# Antibody Fv mutants against a NifU-like protein from Bacillota

Target sequence (possibly a single domain of the protein): MENIDIIQQIKDTLDKIRPFIVRDGGDIEFSRFDEKSGIVYIKFLGACVGCGMIDDTLSLGISTILQEEVPGVTKVEIDPDSIPPAINDFNFEDLN

Starting Fv, numbered sequentially along each chain: VH: QVQLQQSGPELVRPGASVKISCKASGYTKRFRIFNWVKQRPGQGLEWIGWILERFDETKYNEKFKGKATLTVDKSSSTAFMQLSSLTSEDSAVYFCATLGDRYLDYWGQGTTVTVSS VL: DIVMTQAAFSNPVTLGTSASISCRSSKSIEASFGQILLYWYLQRPGQSPQLLIYRVSNRASGVPDRFSGSGSGTDFALRISRVEAEDVGVYYCGQASPHSTTFGTGTKLELK

Predicted structure:
Amino acid sequence: MENIDIIQQIKDTLDKIRPFIVRDGGDIEFSRFDEKSGIVYIKFLGACVGCGMIDDTLSLGISTILQEEVPGVTKVEIDPDSIPPAINDFNFEDLN
Amino acid sequence: QVQLQQSGPELVRPGASVKISCKASGYTKRFRIFNWVKQRPGQGLEWIGWILERFDETKYNEKFKGKATLTVDKSSSTAFMQLSSLTSEDSAVYFCATLGDRYLDYWGQGTTVTVSS
Amino acid sequence: DIVMTQAAFSNPVTLGTSASISCRSSKSIEASFGQILLYWYLQRPGQSPQLLIYRVSNRASGVPDRFSGSGSGTDFALRISRVEAEDVGVYYCGQASPHSTTFGTGTKLELK
């Protein structure tokens, strides 16, 4: 596969993961790929952003799957621009 | 409430195989990773590997490749570990555990495997 | 391979005083997503390990606030203020990554 196809491989792999995140009221989105470092940046959207709902099992699972499925991916990071400035002190689940 | 219930103690002979189980109940998260951990008497914790339930994806500590085989039965939320070609070095307590689920860890009660000649 | 090193014993402590337990990794353990997946566990005699601290400094649910974690780079510590009898046991640090999970060698906390 050519290097141009690596971004499509990343997106296809994330689409396999999305159903498990959407059921919990969140979403994930590809942001960018740094070709030199092999780092994929993703955005977490919805209820899990900024509230600490992204647990270690989910992040470990996403990272493992991307690194196994897409040659050239070395690490997965959260795009710093995806963290909403107003939400990090508030968790709607705590108001239950 | 979440429980990881492991199968009972095993007494086995050298050279045999054993398969131990870990059943999750009350565990509603759909993206589950089951870890297996060995602890010999008076010794520390040693990670064997994990299995990602939904995708049957596994990762092994290199030391345990060929010794341990991890599987899962999704219909019963039961993870399994088979240990092959048993020696006295395999006598230990074996734990299953989930890591970081909503900032909680759940550990099974442990399964004692005793390999006796 | 990442090696997580702990001293085998803490200094014996008197009830109600502080204890500190150190953990050192052989190399940086920053995982994906910018997280340091460094955990602290307590194993009381005859029991399964119990999670105390996740991601360096966050207390697990139900863990008293006298437990705190800190560290960065390769050096991490668990601090226990006002040690109680039920705190006796072996403390393990652990790291998780997409490639492996590694436990420290364990530090036994003893009372005087």

All structures and binding effects described here are computed predictions, and none has been measured.

Mutant 1. Introduce heavy-chain R to Y at position 32, K to E at 59 and R to L at 102, with light-chain F to R at 33, and predicted binding falls sharply from the starting design. No reliable pose emerges. Originally, light-chain F33 sits among target I42, F44, I62, V76 and I78, a hydrophobic site ill suited to arginine. Heavy-chain E59 also puts an acid where lysine paired with target E68. Either could explain the loss.

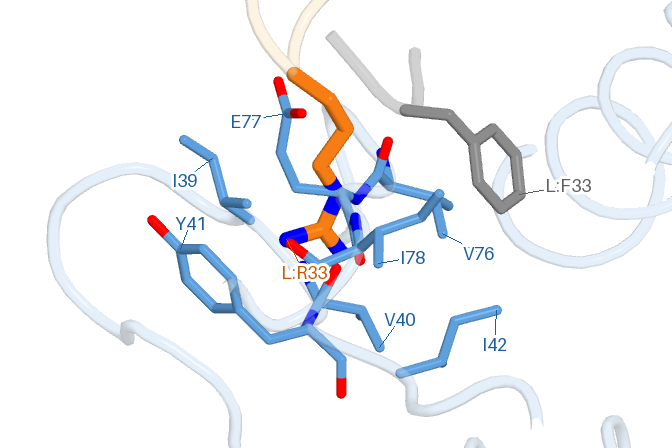
Light-chain F to R at position 33, overlaid on the earlier pose near target I42, V76 and I78, with the old side chain gray, the new one orange and target residues blue. Dashes in these pictures mark polar contacts in a single prediction; a bond that most other predictions lack is treated as absent in the text.

Mutant 2. Heavy-chain F to L at position 31, F to G at 55 and D to G at 101, with light-chain S to E at 32, versus the best design so far: the mutant is predicted to bind far more weakly. Its placement is uncertain. The two original phenylalanines both cover target F20 and I65, and light-chain S32 hydrogen-bonds to target S63 and the V76 backbone. Shrinking both rings plausibly uncovers a shared hydrophobic patch.

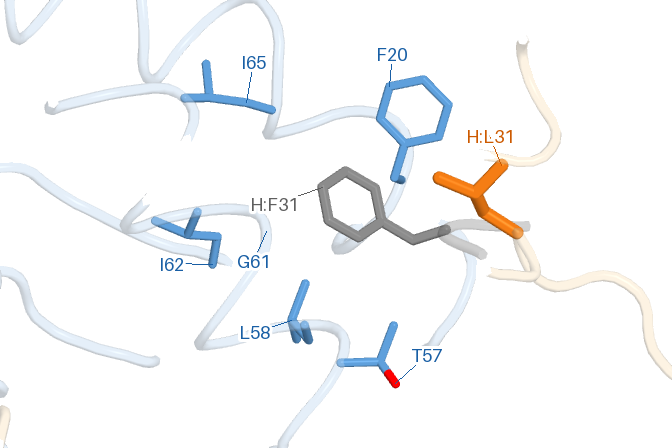
Heavy-chain F to L at position 31, overlaid on the earlier pose near target F20, L58 and I65.

Mutant 3. The predicted binding call for heavy-chain R to A at position 30 and L to D at 99 is a large loss. The complex cannot be modelled with confidence. Alanine cannot keep R30's salt bridge to target D24, and D99 brings a negative charge near target T57, beside the acidic D55 and D56. Both may contribute.

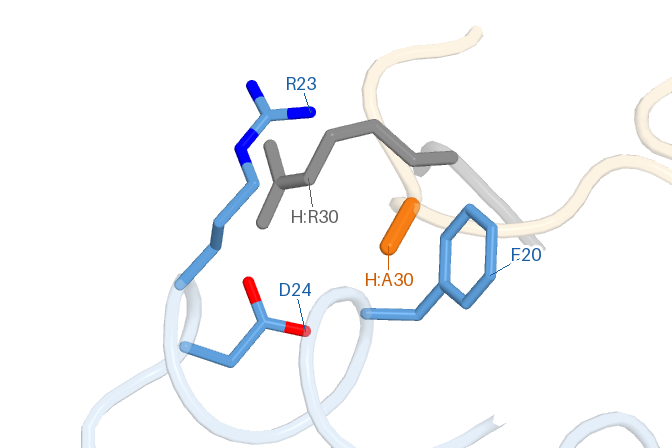
Heavy-chain R to A at position 30, overlaid on the earlier pose near target R23 and D24.

Mutant 4. Set against the best design so far, heavy-chain W to Q at position 50 with light-chain P to R at 98 is predicted to be far worse. There is no dependable pose. W50 normally rests on target T64, and P98 on L60, S63, T64 and Q67. Flexible polar side chains may fit this helix face less well than the two rings.

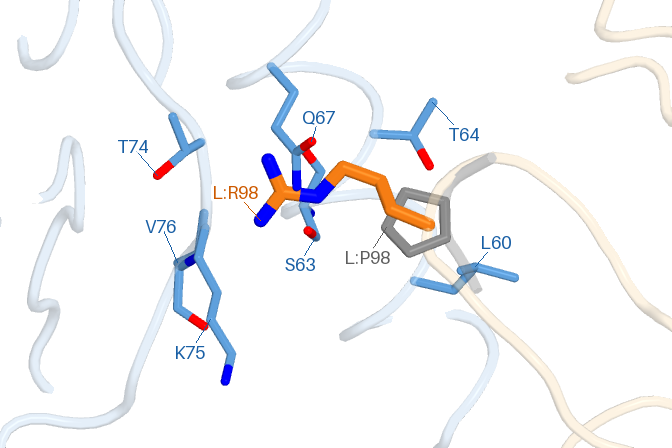
Light-chain P to R at position 98, overlaid on the earlier pose near target L60, S63, T64 and Q67.

Mutant 5. Make heavy-chain K to L at position 59 and L to N at 99, with light-chain Y to F at 39 and P to Y at 98, and the prediction is a decline in binding. The mutations remove K59's charge, which paired with target E68, and Y39's hydroxyl, the likely donor to target D56. They also put a bulky ring where proline met the helix. Without a trustworthy pose, the cause stays open.

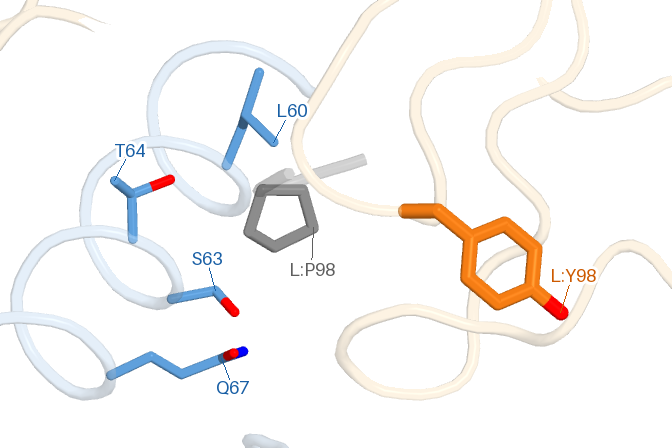
Light-chain P to Y at position 98, overlaid on the earlier pose near target L60, S63, T64 and Q67.

Mutant 6. Heavy-chain K to Y at position 59 with light-chain Q to D at 35, versus the best design so far: expected binding is much weaker. Again the pose is unresolved. Tyrosine cannot form the salt bridge to target E68. Aspartate replaces a glutamine that hydrogen-bonded to target S59, and may be repelled by nearby D56.

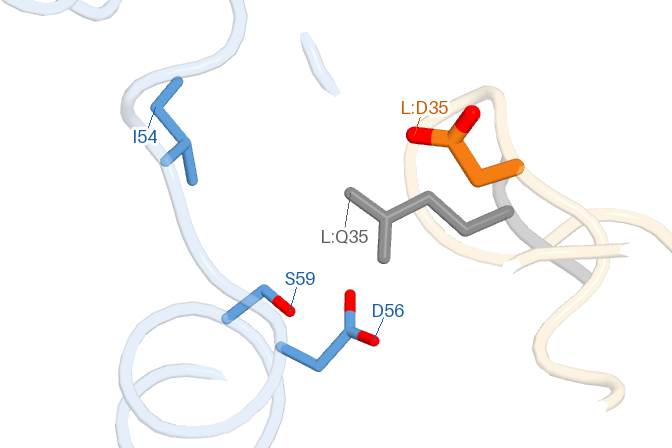
Light-chain Q to D at position 35, overlaid on the earlier pose near target I54, D56 and S59.

Mutant 7. The computed binding call for heavy-chain E to I at position 57 and light-chain G to S at 34 is a large gain. E57, in CDR-H2, sat close to the like-charged target E68, whereas isoleucine lies against both I65 and E68. Trading repulsion for packing is a plausible reason, though the two mutations are not tested apart. Light-chain S34 hydrogen-bonds to target E77, as glycine did through its backbone. Both mutations are carried forward.

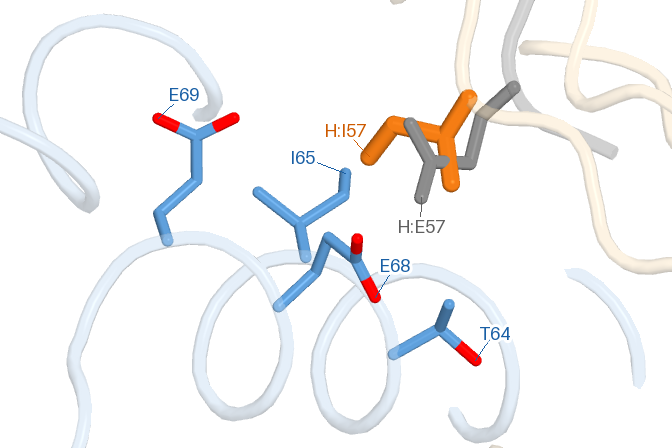
Heavy-chain E to I at position 57, with target T64, I65, E68 and E69.

Mutant 8. Compared with the best design so far, heavy-chain I to F at position 33, L to N at 99 and R to H at 102, with light-chain Q to I at 35, is predicted to be better. Heavy-chain F33 extends from target L60 to G61, where the lack of a side chain leaves room for a ring. N99 settles against target T57, while leucine had no steady contact. H102 and I35 only graze the target. Light-chain F33 gains target I54, although light-chain S34 and H99 lose their hydrogen bonds to E77 and Q67. The added packing may outweigh those losses. All four mutations are carried forward.

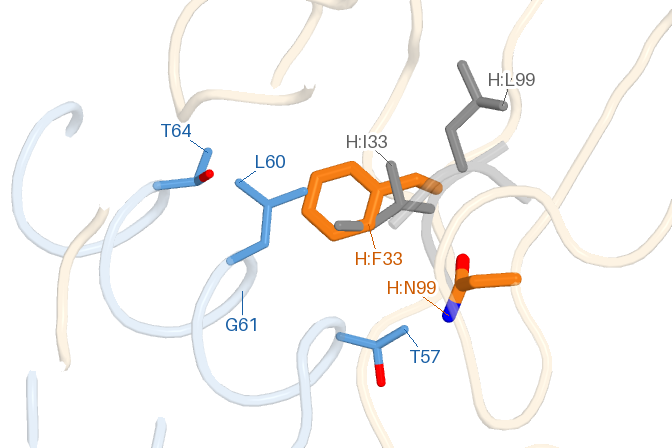
Heavy-chain I to F at position 33 and L to N at 99, with target T57, L60, G61 and T64.

Mutant 9. Introduce light-chain F to Y at position 33 and R to K at 55, and predicted binding hardly shifts. Tyrosine keeps most of the hydrophobic site, losing target I62 and a backbone hydrogen bond with V76. Lysine still touches target D56, without arginine's salt bridge. Both conservative mutations seem tolerated, but neither is kept.

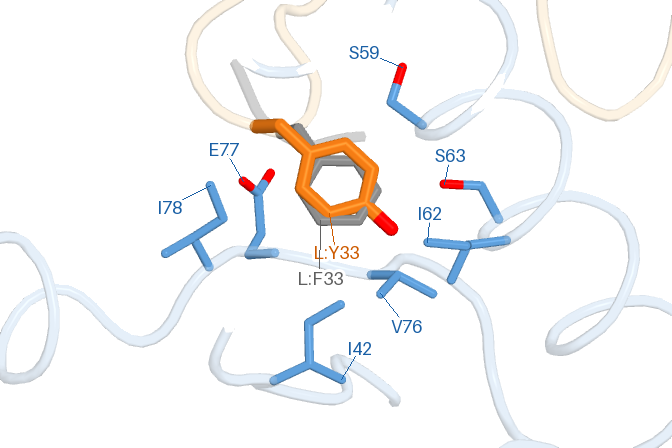
Light-chain F to Y at position 33, with target I42, I62, V76 and I78.

Mutant 10. Heavy-chain N to Y at position 99 with light-chain Y to Q at 39, versus the best design so far: the mutant is modelled as the weaker binder. Y99 still meets target T57, but Q39 gives up both the packing and the hydrogen bond at D56. Heavy-chain Y103 also loses its backbone bond to D56, and light-chain P98 its contact with L60. A looser hold around D56 is the likely cost, and the mutant is dropped.

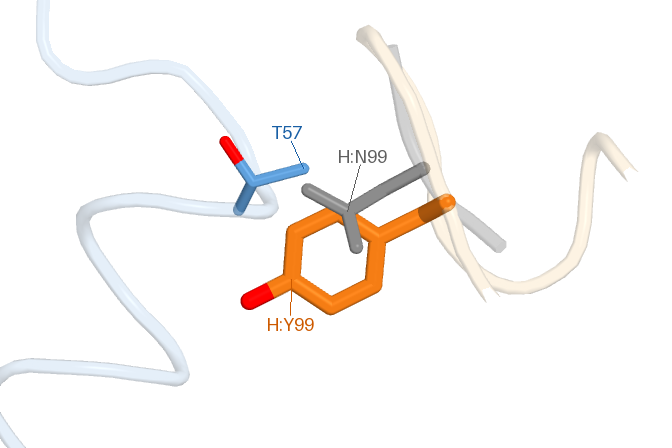
Heavy-chain N to Y at position 99, with target T57.

Mutant 11. The predicted binding call for heavy-chain D to F at position 101 and light-chain I to R at 35 is essentially no change. Both old residues only brush the target. F101 now leans on target D55, and R35 hydrogen-bonds to the M53 backbone. Heavy-chain G100 gains a backbone bond to target T57 as Y103 loses its bond to D56. These new contacts bring no evident benefit, and neither mutation is kept.

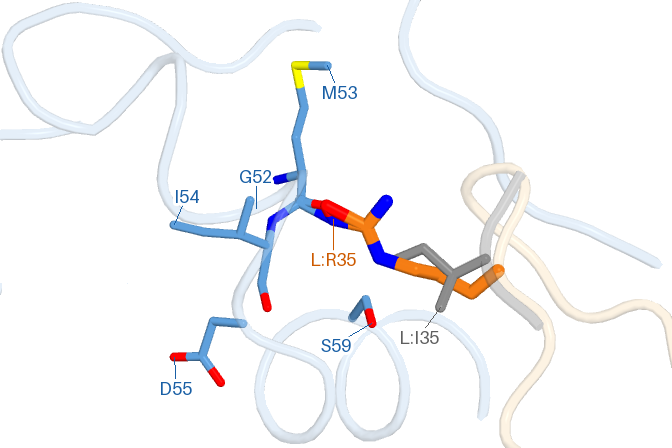
Light-chain I to R at position 35, with target M53, I54 and D55.

Mutant 12. Against the best design so far, heavy-chain W to L at position 50 and L to G at 52 is predicted to be worse. The smaller residues no longer hold target T64 and I65. Heavy-chain F33 also loses target L60, and light-chain F33 loses I62, despite new contacts elsewhere with I17 and S63. CDR-H2 seems to need bulk to reach this helix, and the mutant is dropped.

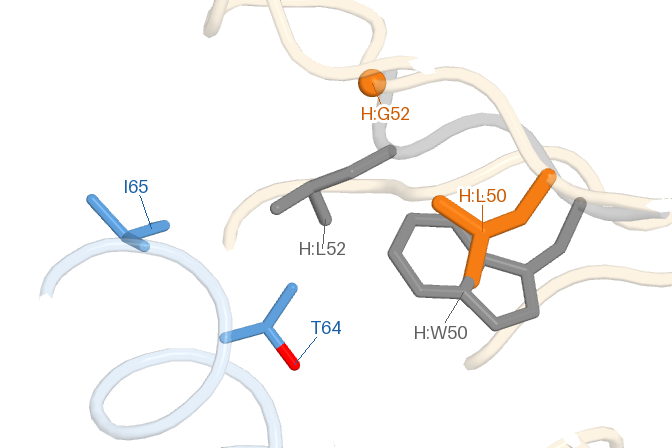
Heavy-chain W to L at position 50 and L to G at 52, with target T64 and I65.

Mutant 13. Make heavy-chain F to A at position 31, F to L at 33 and D to T at 101, with light-chain S to P at 34, and computed binding drops steeply. No convincing pose remains. The two CDR-H1 rings had together covered target F20, L58, L60, G61 and I65, so lost packing is a likely cause. Proline could also distort the loop beside light-chain F33. None of the four is kept.

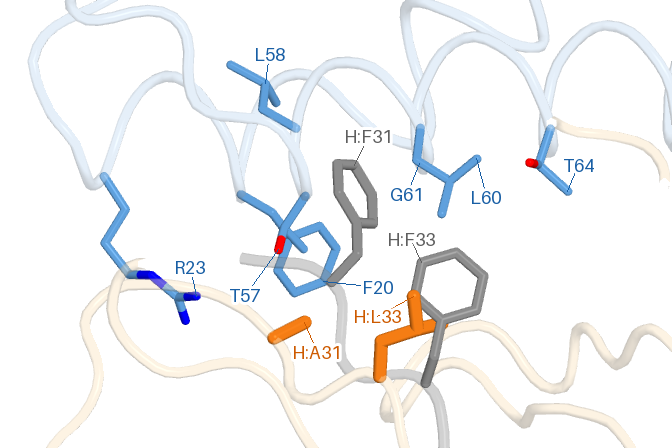
Heavy-chain F to A at position 31 and F to L at 33, overlaid on the earlier pose near target F20, L58, L60 and G61.

Mutant 14. Heavy-chain F to I at position 31, with light-chain S to G at 32, R to K at 55 and S to T at 97, versus the best design so far: they are predicted to bind about equally. I31 keeps target F20, G61 and I65 but not L58. G32 gives up its hold on target V76, and T97, like serine, only skims L60. Light-chain K55 and heavy-chain R30 lack the salt bridges to target D56 and D24. New hydrogen bonds from heavy-chain H102 and Y103 to target D56 and T57 may compensate. The mutant is not adopted.

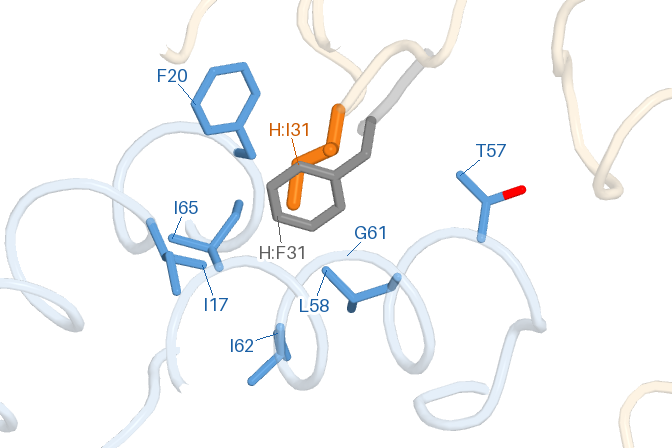
Heavy-chain F to I at position 31, with target F20, L58, G61 and I65.

Mutant 15. The expected binding call for heavy-chain F to Y at positions 31 and 33 and Y to G at 103, with light-chain A to R at 96, is a large loss. Y31 keeps target F20 and L58 but leaves G61 and I65. Y33 trades packing on L60 and G61 for contact with T57 and a hydrogen bond to the G61 backbone. G103 loses target L60 and the bond to D56, while R96 moves against L60. Several hydrogen bonds appear elsewhere, but apparently cannot replace close nonpolar packing. The mutant is dropped.

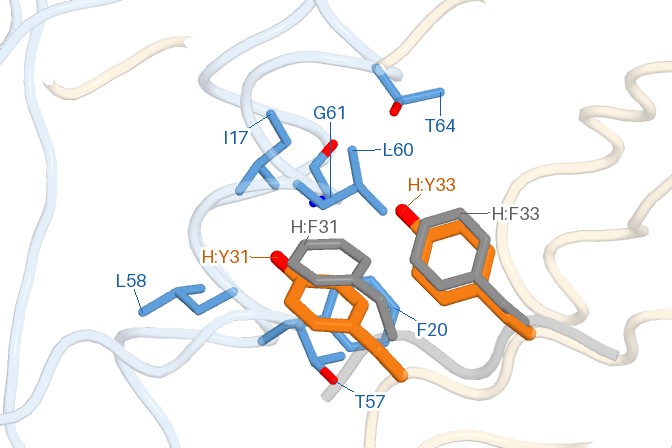
Heavy-chain F to Y at positions 31 and 33, with target F20, T57, L58, L60 and G61.

Mutant 16. Compared with the best design so far, heavy-chain N to T at position 99 with light-chain P to I at 98 is predicted to be about equivalent. T99 keeps target T57, and I98 keeps S63, T64 and Q67 but not L60. Heavy-chain F33 and I57 pick up T64. At target D56, a hydrogen bond from heavy-chain H102 appears as light-chain R55's salt bridge goes. The changes seem to balance, and neither mutation is kept.

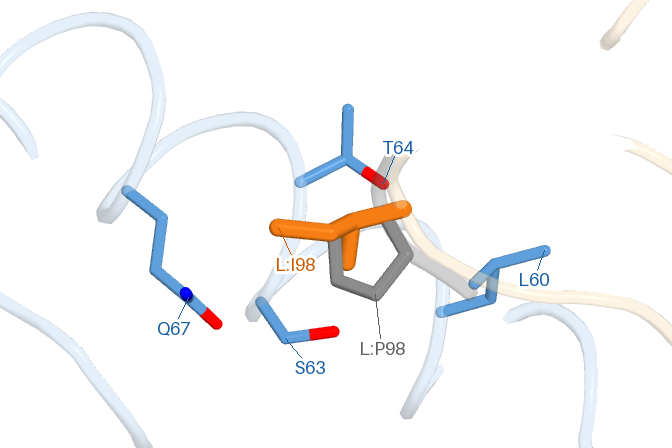
Light-chain P to I at position 98, with target L60, S63, T64 and Q67.

The best design overall is mutant 8, which includes the mutations of mutant 7. It is predicted to bind far better than the start, with moderate confidence in the modelled interface.

Final sequence: VH: QVQLQQSGPELVRPGASVKISCKASGYTKRFRFFNWVKQRPGQGLEWIGWILERFDITKYNEKFKGKATLTVDKSSSTAFMQLSSLTSEDSAVYFCATNGDHYLDYWGQGTTVTVSS VL: DIVMTQAAFSNPVTLGTSASISCRSSKSIEASFSIILLYWYLQRPGQSPQLLIYRVSNRASGVPDRFSGSGSGTDFALRISRVEAEDVGVYYCGQASPHSTTFGTGTKLELK

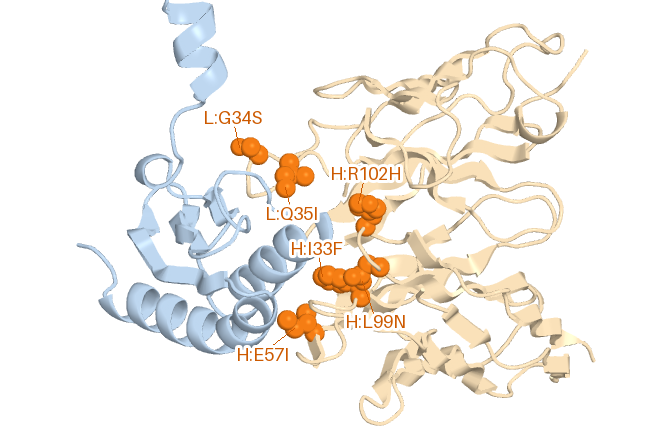
The final complex, with the target pale blue, the Fv pale orange and side chains that differ from the start as orange spheres.

The predictions favor broad nonpolar cover of the target helix from L58 to I65, together with F20. Heavy-chain F31, F33, W50, L52, F55, I57 and Y103 provide it, with light-chain P98. Isoleucine appears tolerated at heavy-chain 31 and light-chain 98. The target site around I42, F44, V76 and I78 suits an aromatic ring, F or Y, at light-chain 33, and target T57 suits a small neutral residue, N or T, at heavy-chain 99.

Around this core, the predictions favor complementing the target's acids: light-chain Y39 and R55 at D56, heavy-chain K59 at E68, and heavy-chain R30 at D24 and D55. The salt bridges from R55 and R30 can be lost at little predicted cost. They argue against acidic residues facing target E68 or D56, charges in the hydrophobic sites, and stripping bulk from CDR-H1 or CDR-H2. Every mutant combines several mutations, so each single-position preference remains an inference.